Q: What is the target, and where does the binder sit?

A: It is a Nautiliaceae protein containing the N-terminal domain of the DNA replication/recombination mediator RecO. The site is made largely of loops, with some helix and strand, and mixes hydrophobic and charged side chains.

Q: Here are the target and the starting 80-residue minibinder.

Target: MRGFVLSTVRVRDEDLIVRILTRDEVISLYRFYGARHSYINVGYLIDFHIEESAKTTIKRLRHVTQIPFKFLFDMNKTLYFKEYIRLLNKHFTDVSKVDSFYYDSLLKLCENLHERDVKRAIIEHYVSLLEKEGRLHNDFVCFLCERKVEEKIALARSYLPAHEKCIMSSGFEREKLEVLFNEKKSILFSDEEIDRLWRILELGI

Binder: GLEEKLEKFEKIQEKVYGSGLLKGEAKEKFQKLEAKVEALLKRAKATDDPEEKEKLLQQIADVLTQIEDHIESEEKKAAQ

Predicted starting complex, target first:
């Protein structure tokens, strides 16, 4: 079976507890001597087997093979993707069953990331995630004062729209956010504006 | 004061995230209230007007109460 490594936690010197996003669940597996293996790392897609043990309640991670992506040869893209995966791991705290959207859309993101600006591609994926979860507020009603935002739209965590004054943050042009939220396209933003959108994403999914 | 509100907010965050109590729609409601407290705290830190600061601190207290009521409601559901 296949899944994205969401986190690894070192135990007993060299062993790992590995948390994995599969197509329909988030599972934790034990890997003896896992800390010795460079192919078990946050953000990697792995092919693996689950081994049950009569002696322990935790299942074992066995026969691991990394499924490579072209973007992994770009250290900058890899660092940003790993940060996004760390944010997703926090978002999935205490989650066991998941919609196939998360695995399927991450797979598509990874397959195309080598040809894309990494921040733009991840931000577009994140907006799709918010929409899937019913959390995308494309009506641009301020989450604090509950009045419509007319000119520049500021974003709080989770891209919650607000007036600049309400959250004391510089906003974005309305039409640029309309294209991003409705069409999932970041093309109208400058690189500096993309950096600002990225920093907001870093506050949490 | 402001420090008191910040400490209370941080303790609530530790409880919610440490326990895994809130899921789905309940977690989303908490996160929206969380964002409100964060925005109000930022404004309270920035203002030099004592009357505005006191008004913002009261608004923070009101939202923190809403968070506590939400948590209590969800704890009662979990206990049954």
């Amino acid at each position: 079976m296949r899944g994205f490594v969401l986190s690894t936690v070192r135990v007993r010197d060299e062993d790992l507890i590995v948390r994995i996003l599969t197509r329909d669940e988030v599972i934790s597996l034990y890997r003896f001597y896992g800390a010795r293996h460079s192919y078990i790392n946050v953000g990697y897609l792995i092919d693996f087997h689950i081994e049950e043990s009569a002696k322990t309640t935790i299942k074992r991670l066995r026969h691991v093979t990394q499924i490579p992506f072209k973007f992994l040869f770009d250290m900058n893209k890899t660092l940003y993707f790993k940060e996004y995966i760390r944010l997703l791991n926090k978002h999935f705290t205490d989650v066991s069953k998941v919609d196939s959207f998360y695995y399927d859309s991450l797979l598509k993101l990874c397959e195309n990331l080598h040809e894309r600006d990494v921040k733009r591609a991840i931000i577009e994926h994140y907006v799709s995630l918010l929409e899937k979860e019913g959390r995308l507020h494309n009506d641009f009603v301020c989450f604090l004062c509950e009045r419509k935002v007319e000119e520049k739209i500021a974003l709080a965590r989770s891209y919650l729209p607000a007036h600049e004054k309400c959250i004391m943050s510089s906003g974005f042009e309305r039409e640029k956010l309309e294209v991003l939220f409705n069409e999932k396209k970041s093309i109208l933003f400058s690189d500096e504006e993309i950096d600002r959108l990225w920093r907001i994403l870093e506050l949490g999914i | 004061g402001l420090e008191e509100k910040l400490e209370k907010f941080e303790k609530i965050q530790e409880k919610v995230y440490g326990s895994g109590l809130l899921k789905g729609e309940a977690k989303e409601k908490f996160q929206k209230l969380e964002a409100k407290v964060e925005a109000l705290l930022k404004r309270a830190k920035a203002t030099d007007d004592p009357e505005e600061k006191e008004k913002l601190l009261q608004q923070i207290a009101d939202v923190l109460t809403q968070i506590e009521d939400h948590i209590e409601s969800e704890e009662k559901k979990a206990a049954q």

How should I read the comparisons?

A: Every structure and outcome here is predicted, with no binding measurements involved. Each design is compared with the best so far, the working design. Residues numbered up to 80 below are the binder's, and higher numbers are the target's. The binder meets the site through its second helix, where replacements lie unless noted.

Q: What does tyrosine in place of Lys32 do?

A: Lys32 only grazes the target's His137 and Phe143. With tyrosine the modelled interface improves, and this becomes the working design. Tyr32 lies against Phe143 and Leu160 and hydrogen-bonds to the Phe143 backbone. Its ring probably suits this hydrophobic patch better than a charge does.

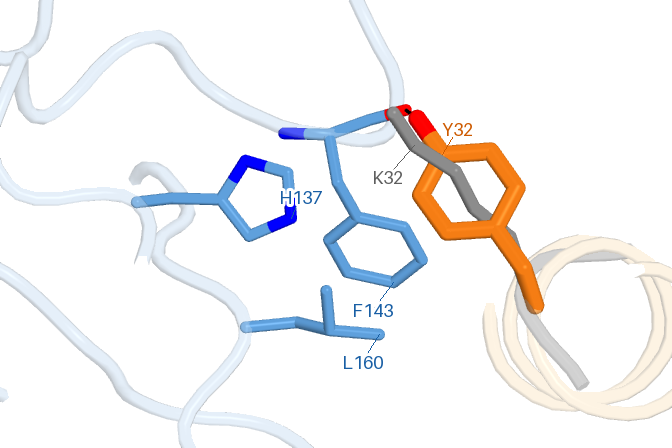
Tyrosine (orange) in place of Lys32 (gray), with the target's His137, Phe143 and Leu160 (blue). In every panel, a dashed line is a polar contact in that particular model; the text counts only contacts that most of the models share.

Q: What about valine in place of Lys36 and asparagine in place of Arg43?

A: Lys36 rests on Phe143 and Leu144 and forms a salt bridge with Glu146, while Arg43 touches Cys166 and Met168. The modelled interface deteriorates sharply. The binder has no reliable placement, perhaps because the shorter side chains cannot reach those surfaces.

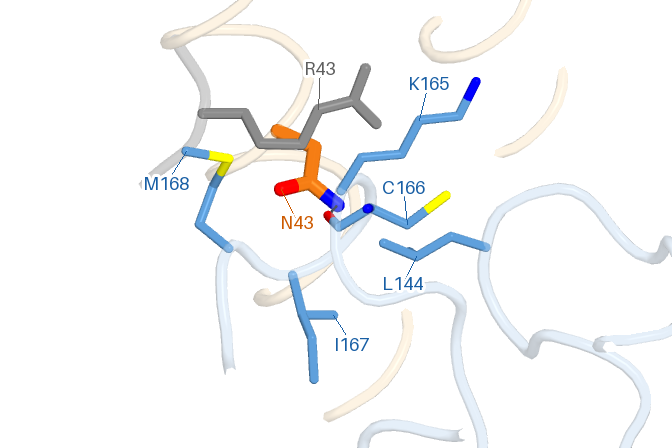
Asparagine in place of Arg43, near the target's Cys166 and Met168.

Q: And tyrosine in place of Lys27, with glutamate in place of Tyr32?

A: Lys27 skims Lys90 and Thr93, and Tyr32 covers Phe143 and Leu160. Here the modelled interface deteriorates greatly, leaving the binding position uncertain. A carboxylate facing the hydrophobic patch is a plausible cause, though either replacement could contribute.

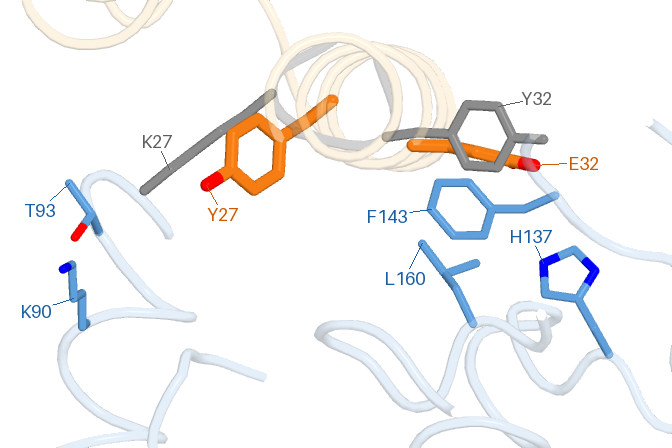
Glutamate in place of Tyr32 and tyrosine in place of Lys27, with the target's Lys90, Thr93, Phe143 and Leu160.

Q: How do phenylalanine in place of Glu28 and tryptophan in place of Glu38 fare?

A: Glu28 touches Arg135 but sits near the similarly charged Glu133, and Glu38 hardly reaches Arg157. The modelled interface improves greatly, so both replacements carry forward. Phe28 nestles against His91, Glu133 and Arg135, while Trp38 finds no lasting partner and Glu34 loses its salt bridge to Arg157. Trading repulsion for packing at 28 may explain the gain, though that replacement is not tested alone.

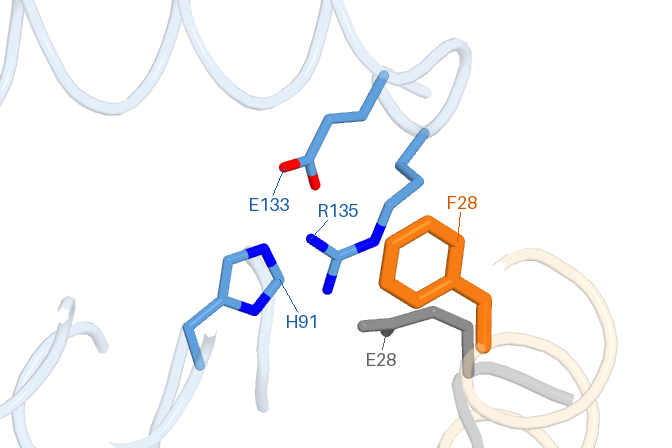
Phenylalanine in place of Glu28, with the target's His91, Glu133 and Arg135.

Q: What follows from tyrosine in place of Lys42 and methionine in place of Arg43?

A: Lys42 touches Met168 and hydrogen-bonds to the backbone of Ile167 and Met168, while Arg43 lies along Cys166 and Met168. The modelled interface deteriorates severely. Both positions keep their packing, but the hydrogen bonds disappear, as does Ala39's contact with Ile167. Packing alone seems insufficient here.

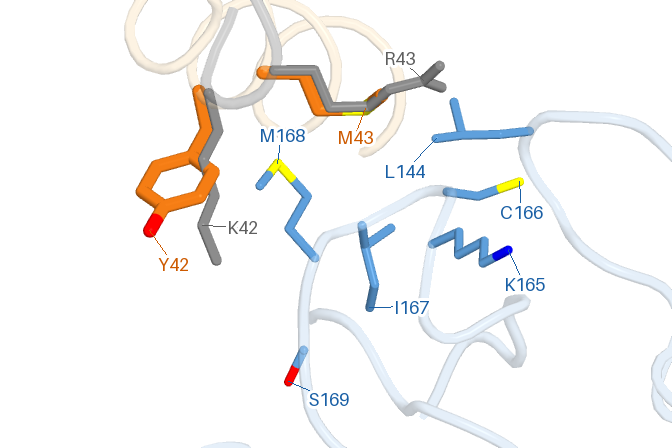
Tyrosine in place of Lys42 and methionine in place of Arg43, with the target's Cys166, Ile167 and Met168.

Q: Suppose there is arginine in place of Lys27 and tyrosine in place of Lys36?

A: Lys27 now hydrogen-bonds to the His91 backbone, and Lys36 spans Phe143 and Leu144. The modelled interface deteriorates steeply, with no dependable arrangement of the two chains. A rigid ring at 36 may fit less well than flexible lysine.

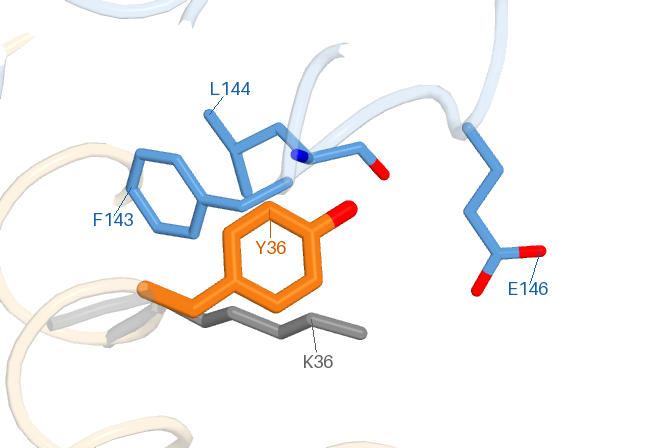
Tyrosine in place of Lys36, overlaid on the working design's pose near the target's Phe143, Leu144 and Glu146.

Q: What of isoleucine in place of Ala35 and glutamate in place of Trp38?

A: Ala35 touches only Phe143, and Trp38 has no consistent contact. The modelled interface improves, giving a new working design. Ile35 reaches Phe143, Arg157 and Leu160, and both Glu34 and Glu38 form salt bridges with Arg157. Fuller packing and charge pairing apparently outweigh the loss of Tyr32's hydrogen bond and Ala39's contact with Ile167.

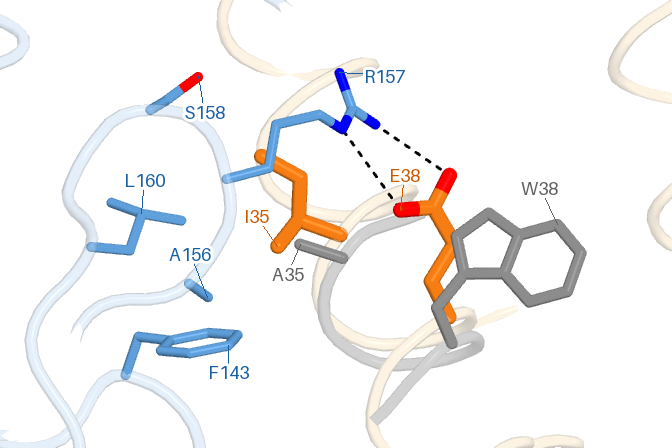
Isoleucine in place of Ala35 and glutamate in place of Trp38, with the target's Phe143, Arg157 and Leu160.

Q: And tryptophan in place of Phe28, with glutamate in place of Leu57?

A: Phe28 contacts His91, Glu133 and Arg135, whereas Leu57, in the third helix, has no regular target partner. The modelled interface is about the same, and the working design stays. Trp28 meets Arg135, Ser158 and Leu160, possibly an even exchange, and Glu57 remains unengaged.

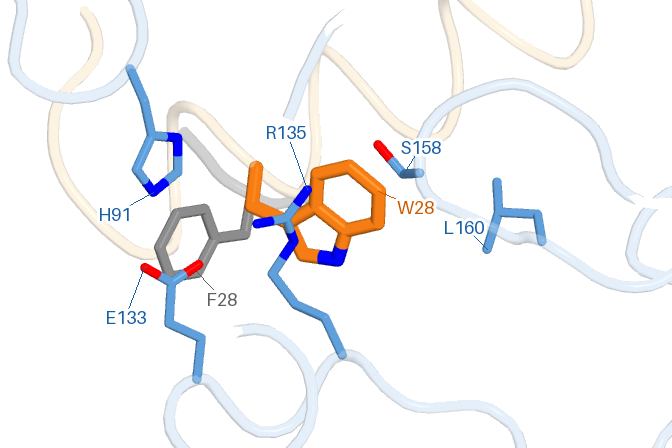
Tryptophan in place of Phe28, with the target's His91, Glu133, Arg135, Ser158 and Leu160.

Q: How about methionine in place of Ile35 and tyrosine in place of Arg43?

A: Ile35 sits among Phe143, Arg157 and Leu160, and Arg43 against Cys166 and Met168. The modelled interface deteriorates drastically. The binder cannot be placed with confidence, so no new contacts explain why.

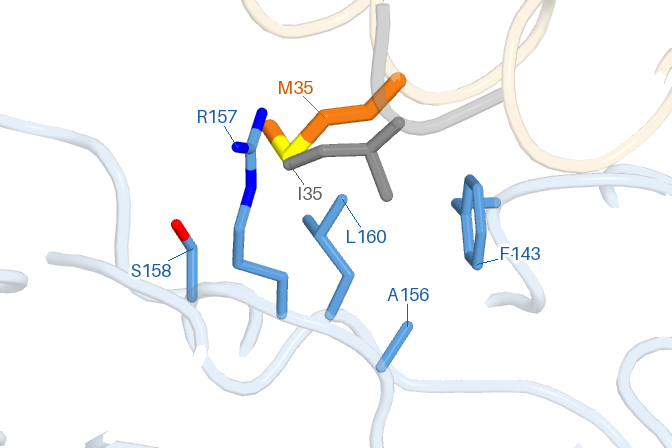
Methionine in place of Ile35, with the target's Phe143, Arg157 and Leu160.

Q: What happens with just leucine in place of Lys36?

A: Lys36 lies across Phe143 and Leu144. With this single replacement the modelled interface deteriorates sharply, and the binder's position becomes unclear. Hydrophobicity seems not to be enough: lysine may offer both a slender chain for packing and a positive tip near Glu146.

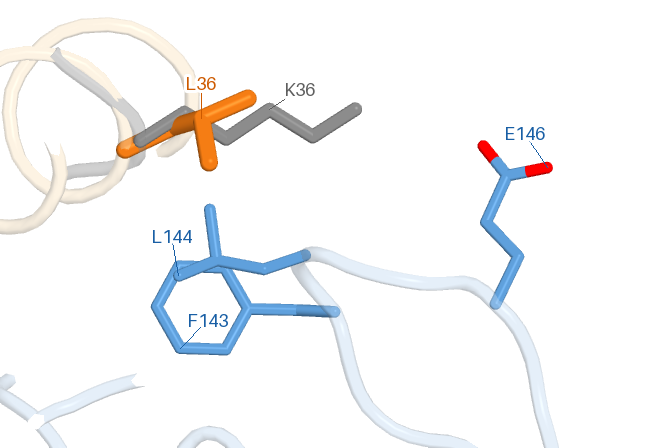
Leucine in place of Lys36, overlaid on the working design's pose near the target's Phe143, Leu144 and Glu146.

Q: And asparagine in place of both Lys27 and Phe28?

A: In this working design, Lys27 hydrogen-bonds to the Thr93 backbone, and Phe28 covers His91, Glu133 and Arg135. The modelled interface deteriorates. Asn27 makes no persistent contact and Asn28 keeps only Arg135, so both are probably too short.

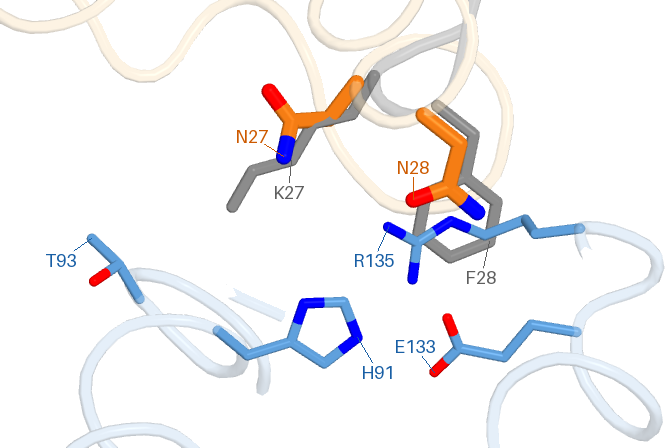
Asparagine in place of Lys27 and Phe28, with the target's His91, Thr93, Glu133 and Arg135.

Q: What do tryptophan in place of Phe28 and phenylalanine in place of Ala39 give?

A: Phe28 has those same partners, and Ala39 touches Leu144. The modelled interface deteriorates greatly. Trp28 keeps the old ring's contacts, while Phe39 meets Phe143, Ala156 and Ile167. Glu38's salt bridge and Lys42's hydrogen bonds vanish. Since tryptophan is tolerated in an earlier design, bulk at 39 is the likelier cause.

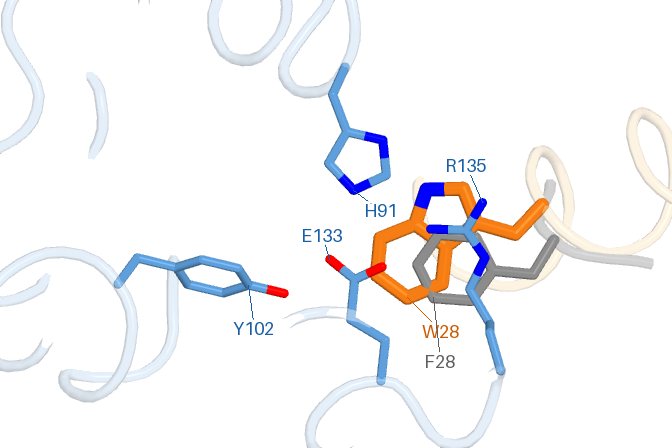
Tryptophan in place of Phe28, with the target's His91, Tyr102, Glu133 and Arg135.

Q: What about arginine in place of Phe28 and leucine in place of Arg43?

A: Phe28 rests against His91, Glu133 and Arg135, and Arg43 against Cys166 and Met168. With this pair the modelled interface deteriorates severely. Arg28 retains only Arg135, which may repel it. Leu43 preserves the packing but lacks the charge, and Lys42 loses its hydrogen bond to Met168.

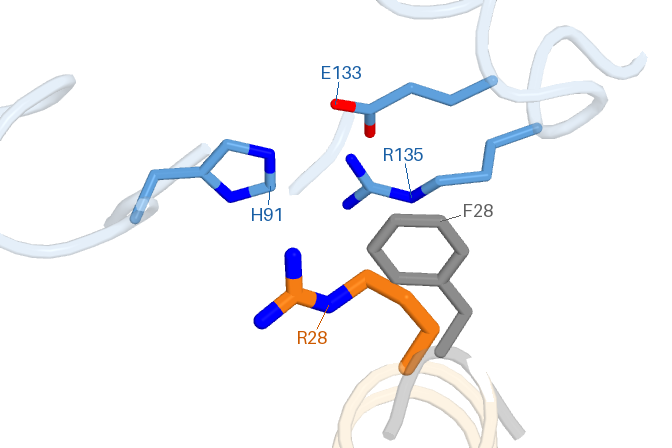
Arginine in place of Phe28, with the target's His91, Glu133 and Arg135.

Q: And leucine in place of Lys27, with serine in place of Phe28?

A: Lys27 bonds to the Thr93 backbone, beside Phe28's patch of His91, Glu133 and Arg135. The modelled interface deteriorates. Leu27 has no stable partner and Ser28 merely brushes Arg135, so the lost bond and ring packing are the likely cost.

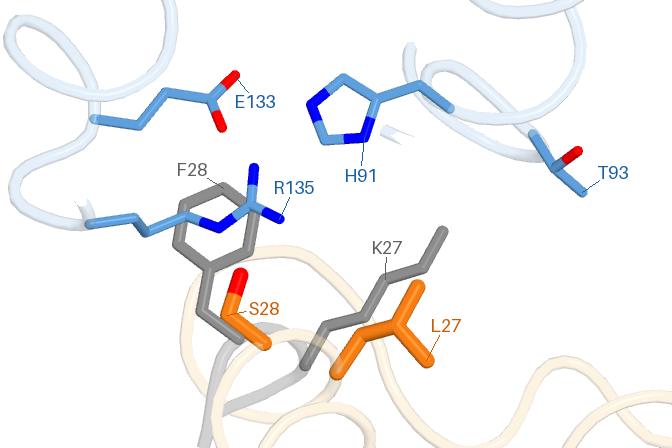
Leucine in place of Lys27 and serine in place of Phe28, with the target's His91, Thr93, Glu133 and Arg135.

Q: How do asparagine in place of Lys23 and aspartate in place of Glu34 compare?

A: Lys23, in a loop, lightly touches Asp94, and Glu34 pairs with Arg157. In this design the modelled interface deteriorates. Asp34 keeps the salt bridge, but Asn23 is disengaged and Lys42 loses its backbone hydrogen bonds. The shorter acid might shift the helix, though the cause is uncertain.

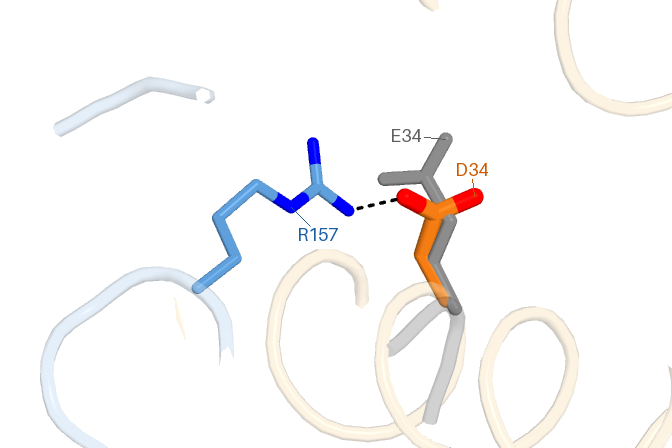
Aspartate in place of Glu34, with the target's Arg157.

Q: What of tyrosine in place of both Phe28 and Leu40?

A: Phe28 meets His91, Glu133 and Arg135, and Leu40 meets Leu144. The modelled interface holds roughly level, and neither replacement is kept. Both tyrosines preserve the packing, and a new hydrogen bond from Tyr28 to Glu133 brings no evident net gain.

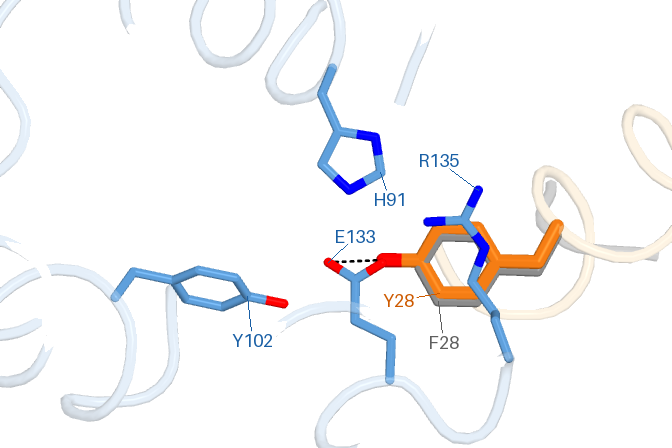
Tyrosine in place of Phe28, with the target's His91, Tyr102, Glu133 and Arg135.

Q: And glutamate in place of Lys36, with asparagine in place of Ala46?

A: Lys36 contacts Phe143 and Leu144, and Ala46 contacts Met168. The modelled interface deteriorates steeply, with no trustworthy placement. Repulsion between Glu36 and Glu146 could add to the cost of losing lysine, and Asn46 may also contribute.

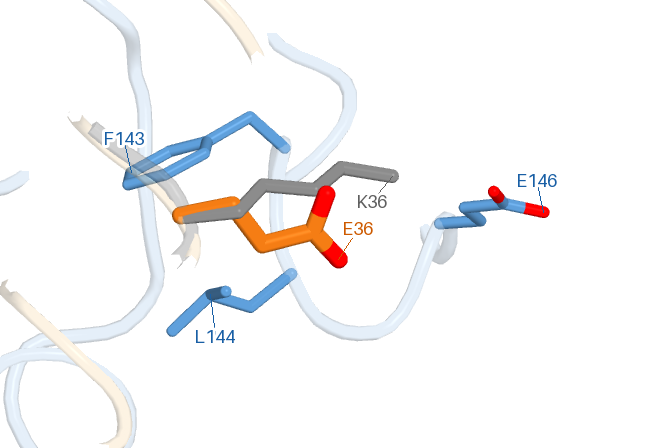
Glutamate in place of Lys36, overlaid on the working design's pose near the target's Phe143, Leu144 and Glu146.

Q: What does asparagine in place of Ser73 do?

A: Ser73, in the third helix, has no sustained target contact. The modelled interface is essentially unchanged in quality, and the working design stays. Asn73 is likewise uninvolved, which probably explains this, although Lys42's hydrogen bond to Met168 drops out.

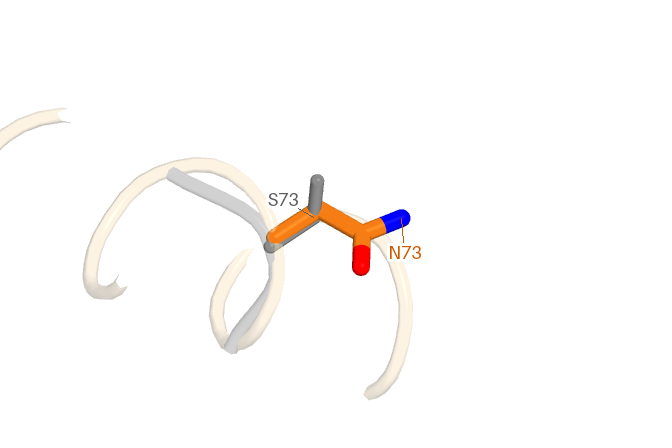
Asparagine in place of Ser73, with no target residue near enough to draw.

Q: Which design is best overall?

A: It has phenylalanine in place of Glu28, tyrosine in place of Lys32 and isoleucine in place of Ala35, with Glu38 as at the start. Its modelled interface improves greatly on the starting one and is confidently predicted.

Sequence: GLEEKLEKFEKIQEKVYGSGLLKGEAKFKFQYLEIKVEALLKRAKATDDPEEKEKLLQQIADVLTQIEDHIESEEKKAAQ

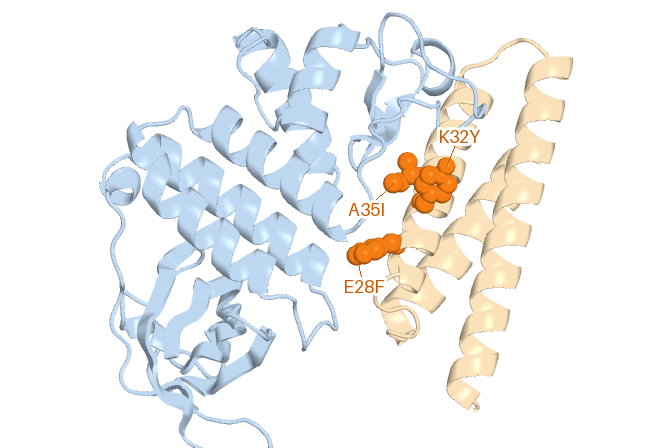
The final complex, with the target pale blue, the binder pale orange and side chains that differ from the start as orange spheres.

Q: So what does this target want from a binder?

A: The predictions favor a helix with an aromatic ring at 28 against His91, Glu133 and Arg135, and with Tyr32 and Ile35 covering Phe143 and Leu160. They favor Lys36 across Phe143 and Leu144, glutamates at 34 and 38 for Arg157, and lysines at 27 and 42 to reach the target's backbone. Small Ala39 and Leu40 meet Leu144, while Arg43 and Ala46 meet Met168.

They argue most directly against replacing Lys36. They also disfavor small polar or charged residues at 28, charge at 32, bulk at 39 and replacing Lys42 or Arg43, though most of that evidence comes from paired replacements.